User: An aromatic residue, a tyrosine, stands out from a helix of my target, an acylphosphatase from an unclassified Bdellovibrionales bacterium. How does a 78-residue minibinder meet it?
Target: MKTTQYLLVYGRVQGVGFRYFTRNSAIHLGVTGWVRNLHDGRVELVAHGLPEILIKFKELLRRGPASAKVSSIEVQVVVTEQSMKEFEIREDGEALCLKK
Starting binder: SNFNLPAGLYEALREYQYAARVVKENAKTMPVEDIYRFLKSKGLKDDVILAALEDHKHLFSPKALRELIAAVRRRNQQ

Reply: The binder's first and third helices flank that tyrosine, target Y20, while its N-terminal loop reaches target H28, L60 and R63. All structures and binding changes here are computed, not measured.

User: Taking that binder as the working design, does F3Y+A12P+H58D leave predicted binding unchanged?

Reply: No, predicted binding falls sharply, and the mutant has no reliable pose. Binder F3 lies against target L60 and R63, A12 meets target Y20 and N24, and H58 has no stable contact. Proline could disrupt the first helix, but the edits are not tested separately here.

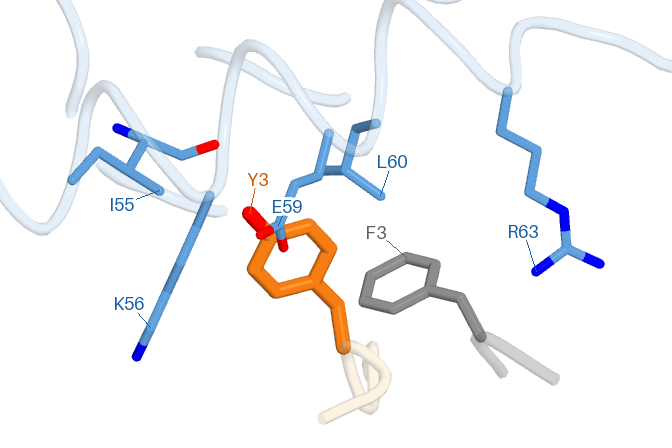
F3Y overlaid on the earlier pose near target E59, L60 and R63, with the old side chain gray, the new one orange and target residues blue. In every panel, a dashed line is a polar contact in that particular model; only those that persist from model to model count as bonds in the text.

User: Which way does N2E shift predicted affinity?

Reply: Neither way; affinity likely stays about the same. Neither residue holds a contact from this loop position, and the edit is not kept.

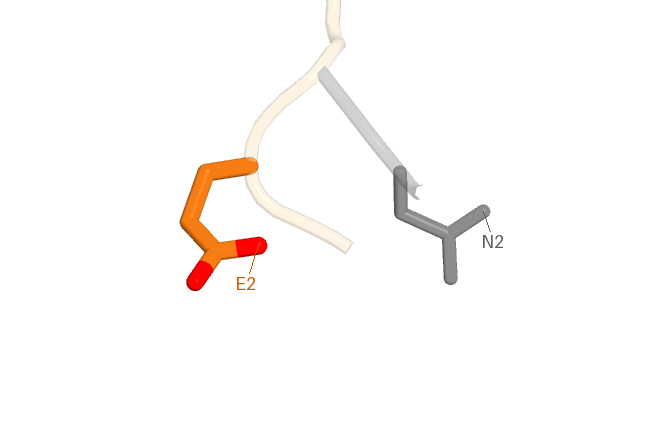
N2E with the old binder overlaid on the new pose and no target residue near enough to draw.

User: Characterise the effect of N4E+L9I+D55L.

Reply: Strongly unfavourable in the model, with no dependable pose. Binder N4 has no lasting contact, and L9 touches target N24 and L60. Binder D55 sits against target G15, hydrogen-bonds to the G17 backbone and forms a salt bridge with R19. Leucine can make neither polar bond, a plausible cause, though the other edits may contribute.

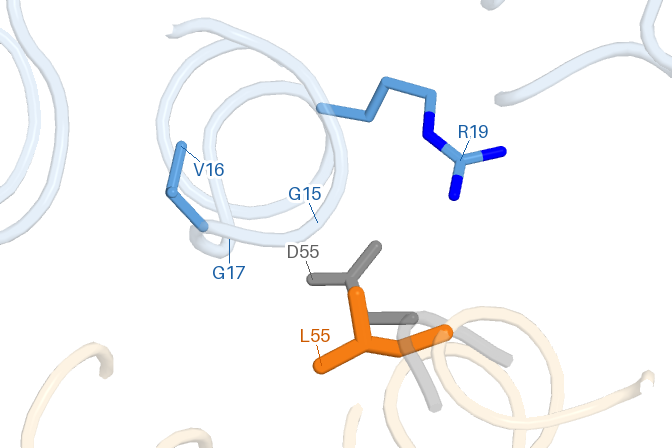
D55L beside target G15, V16, G17 and R19.

User: Is F3Y+L5E predicted to be beneficial, detrimental or neutral?

Reply: Highly detrimental, and the binder cannot be placed with confidence. Binder F3 and L5 both rest on target R63, with F3 also reaching L60. Adding a hydroxyl and a charge may spoil this greasy contact, though either edit could be responsible.

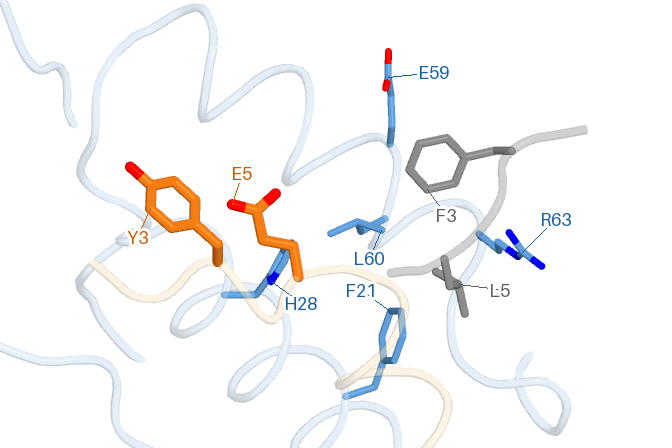
F3Y+L5E overlaid on the earlier pose near target F21, L60 and R63.

User: Does N4D+L13M+V48A favour binding or disfavour it?

Reply: It greatly favours predicted binding, and this mutant becomes the working design. Binder M13 keeps leucine's contacts with target F21 and P65 and adds Y20. A48 still touches Y20, and binder D47 gains a hydrogen bond to that tyrosine, while L9 loses target L60. Position 4 stays out of contact. Flexible methionine and smaller alanine may fit better around the ring, but the credit belongs to the set.

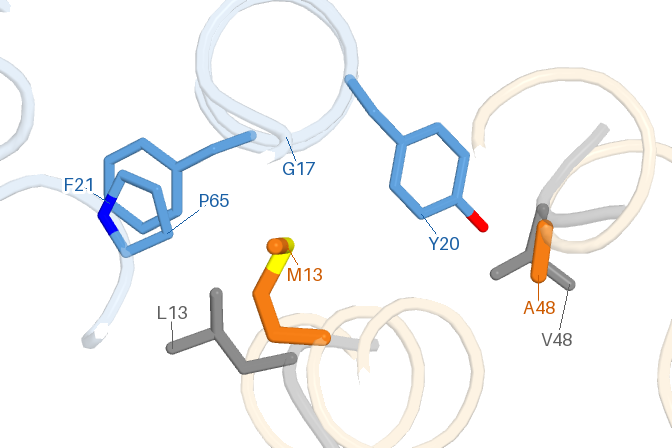
L13M+V48A among target G17, Y20, F21 and P65.

User: Does M13S+A51D leave binding unchanged?

Reply: No, modelled binding drops steeply, without a trustworthy pose. Serine is too short to replace binder M13 against target Y20, F21 and P65, and aspartate puts a charge where binder A51 meets Y20. Either could explain the loss.

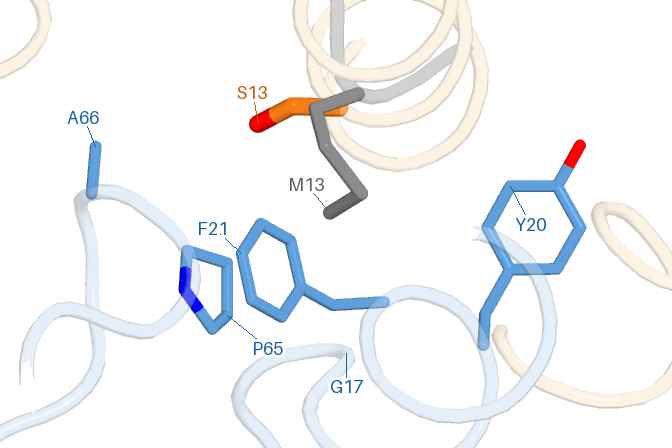
M13S near target Y20, F21 and P65.

User: Predict the direction in which D47L shifts affinity.

Reply: Downward; affinity likely drops. Binder D47 both leans on target Y20 and hydrogen-bonds to it, whereas leucine only grazes Y20 and R23. This spot seems to suit a polar partner for the tyrosine hydroxyl, so aspartate stays.

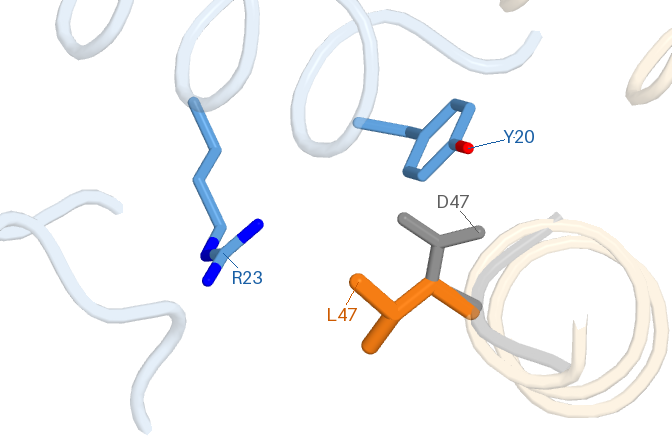
D47L beside target Y20 and R23.

User: How would you characterise A48D?

Reply: Very unfavourable: predicted binding suffers badly, and no convincing pose emerges. Binder A48 sets a methyl group against target Y20. A larger, charged group is probably costly to bury there, even though aspartate suits the neighbouring position.

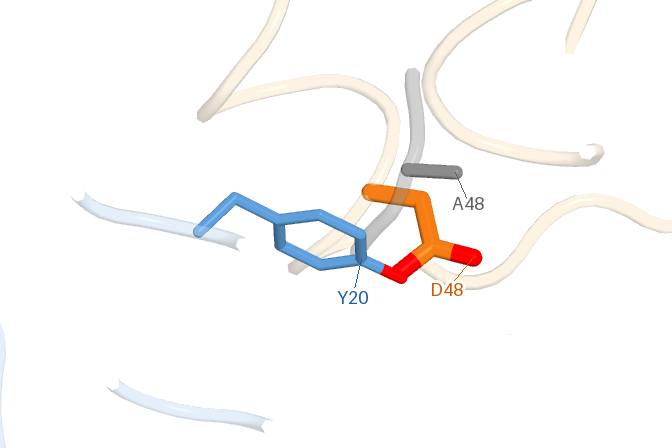
A48D beside target Y20.

User: Choose a label for D55M: beneficial, detrimental or neutral.

Reply: Severely detrimental in the prediction, leaving the pose uncertain. This time position 55 changes alone. Methionine cannot reproduce the salt bridge with target R19 and is a poor partner for the G17 backbone, which suggests that the carboxylate anchors this end of the interface.

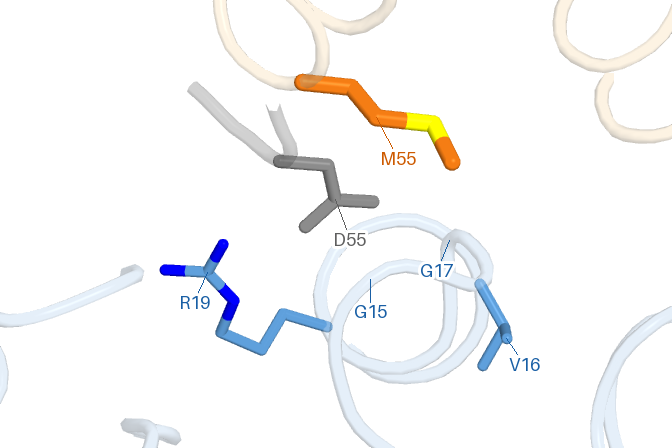
D55M near target G15, G17 and R19.

User: Does F3E favour or disfavour predicted binding?

Reply: Neither, it seems. In the working design, binder F3 no longer has a steady hold on the target, and glutamate merely brushes target R63. The opposite charges bring no evident gain, so F3 remains.

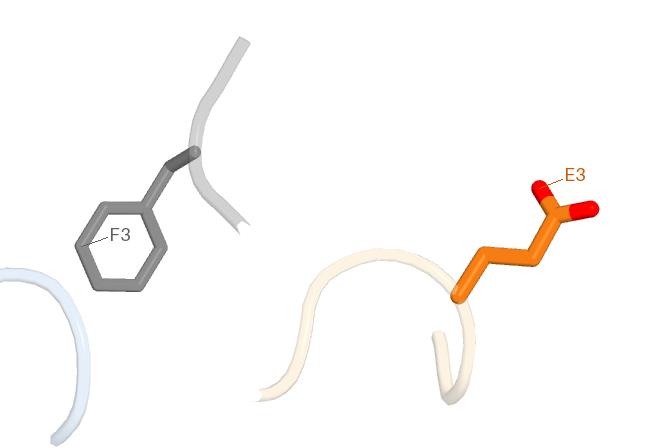
F3E with the old binder overlaid on the new pose and no target residue within drawing range.

User: Is binding unchanged by L5D+D47L+D55Y?

Reply: No, it is predicted to be far weaker, with no secure placement. The mutant replaces binder L5, which rests on target R63, and removes the aspartates bonded to target Y20, G17 and R19. Replacing either aspartate alone is already unfavourable, so little can be concluded about L5D.

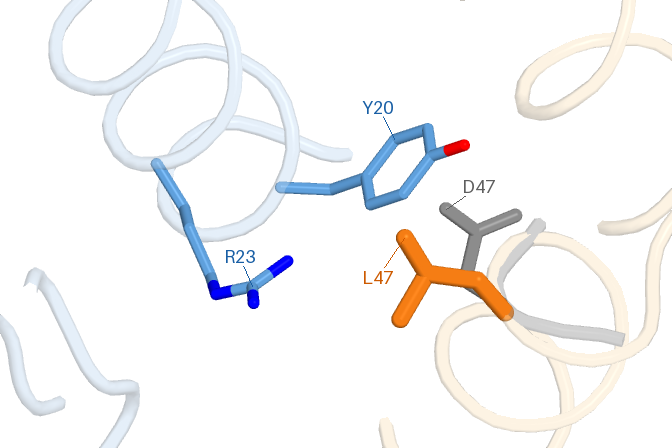
D47L overlaid on the earlier pose beside target Y20 and R23.

User: Where does L5D+Q17L+D55G send affinity?

Reply: Far downward, in the model, and again the pose is unresolved. Binder Q17 only skims target S67, while L5 has its contact with target R63 to lose. Glycine at 55 removes the carboxylate and may loosen the third helix. That fits the other replacements of D55, without clearing the accompanying edits.

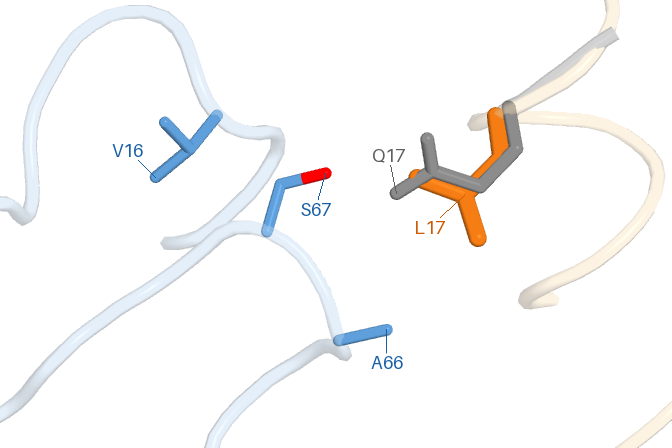
Q17L overlaid on the earlier pose near target V16, A66 and S67.

User: Characterise the effect of A12S.

Reply: Unfavourable: predicted binding suffers. Binder S12 retains alanine's contact with target Y20 and adds a hydrogen bond to N24, while binder L5 moves from target R63 to F21. The contacts do not clearly explain the decline. The new bond may fail to repay the cost of taking a hydroxyl out of water, and serine also favours a helix less than alanine does.

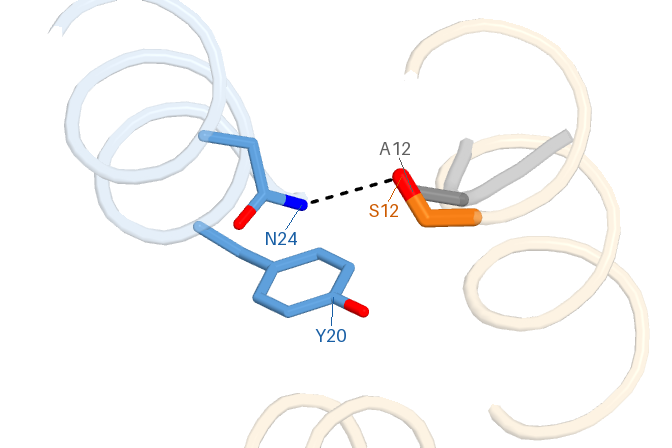
A12S beside target Y20 and N24.

User: Which label fits A12S+A48V?

Reply: Detrimental, as modelled against the working design. Binder S12 again bonds to target N24. V48 touches target Y20 as alanine does, but binder D47 loses its hydrogen bond to that residue. The bond survives A12S alone and is also absent from the valine-bearing starting design, so alanine at 48 probably leaves room for it to form.

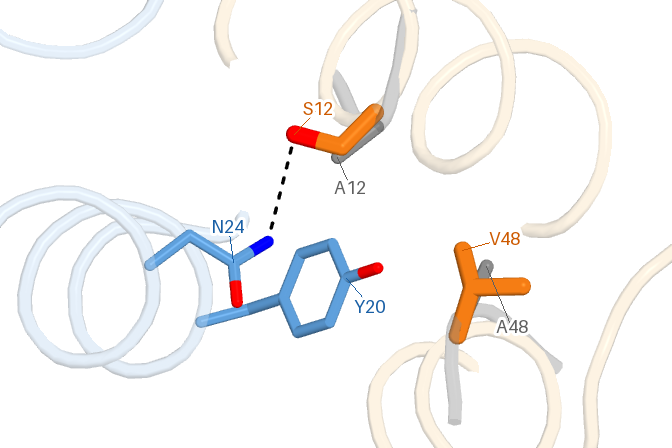
A12S+A48V next to target Y20 and N24.

User: Does L9V favour binding or disfavour it?

Reply: It favours binding in the prediction, and this mutant becomes the working design. Binder V9 touches target F21 and N24, just as leucine does, and binder L5 now also reaches F21. The shorter side chain may let the loop settle closer, although the same L5 contact appears with A12S, so it is no guarantee of improvement.

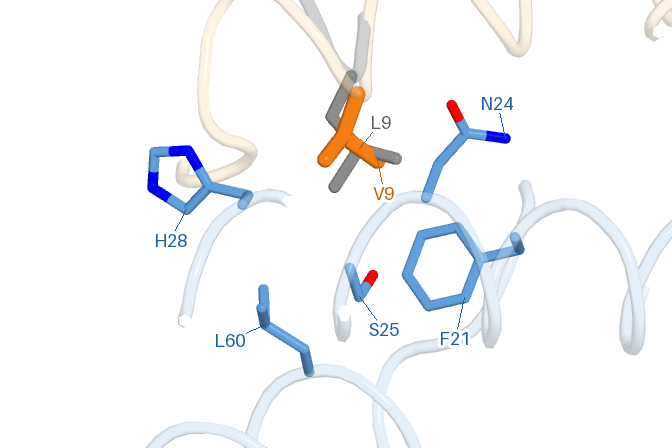
L9V among target F21, N24, H28 and L60.

User: Does G8P+R14M leave binding unchanged?

Reply: No, predicted binding goes up, and both edits enter the working design. Neither binder G8 nor R14 has a persistent contact; P8 lightly touches target H28, and M14 stays off the interface. Contacts explain little here. Proline may stiffen the start of the first helix, but its effect cannot be separated from that of R14M.

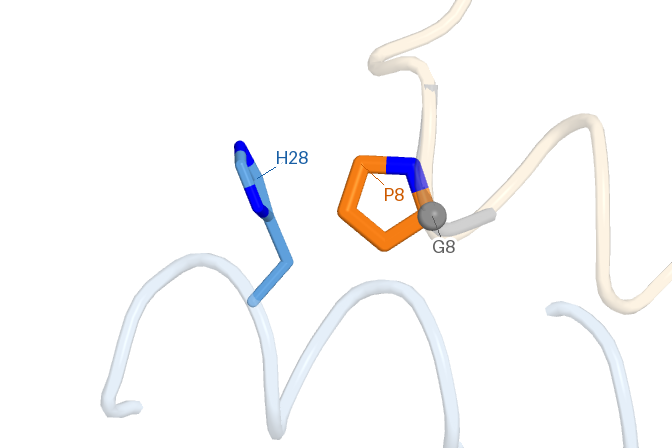
G8P near target H28.

User: Which design comes out best, and what does this target want?

Reply: The best carries N4D+G8P+L9V+L13M+R14M+V48A. It has a confidently modelled interface and is predicted to bind far better than the starting design.
Final binder: SNFDLPAPVYEAMMEYQYAARVVKENAKTMPVEDIYRFLKSKGLKDDAILAALEDHKHLFSPKALRELIAAVRRRNQQ

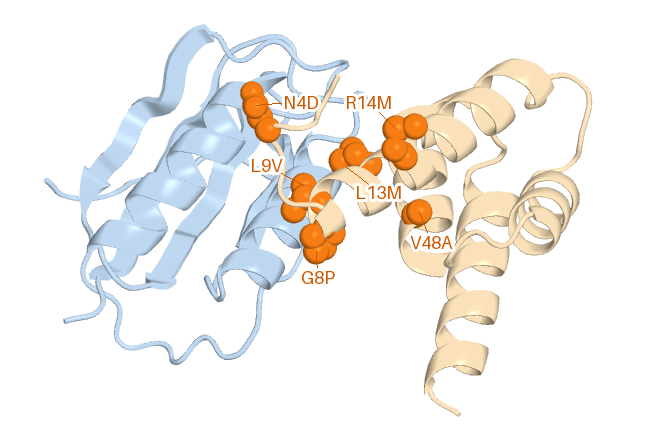
The final complex, with the target pale blue, the binder pale orange and side chains that differ from the start shown as orange spheres.

The predictions favour a close, mostly nonpolar fit around target Y20: alanines at binder positions 12, 48 and 51, methionine at 13 reaching on to target F21 and P65, and binder Y16 against the ring while hydrogen-bonding to the target G17 backbone. Valine is preferred to leucine at binder position 9, where it joins L5 on target F21, with binder P6 resting on target H28 and L60.

They also favour aspartates at binder position 47, for target Y20, and position 55, for target G17 and R19. Binder K57 pairs with target D92, though it is never varied, and neither are P6 and Y16.

The predictions argue against losing either of those aspartates, placing a charge at binder position 48, or trading alanine at 12 for serine to gain a hydrogen bond.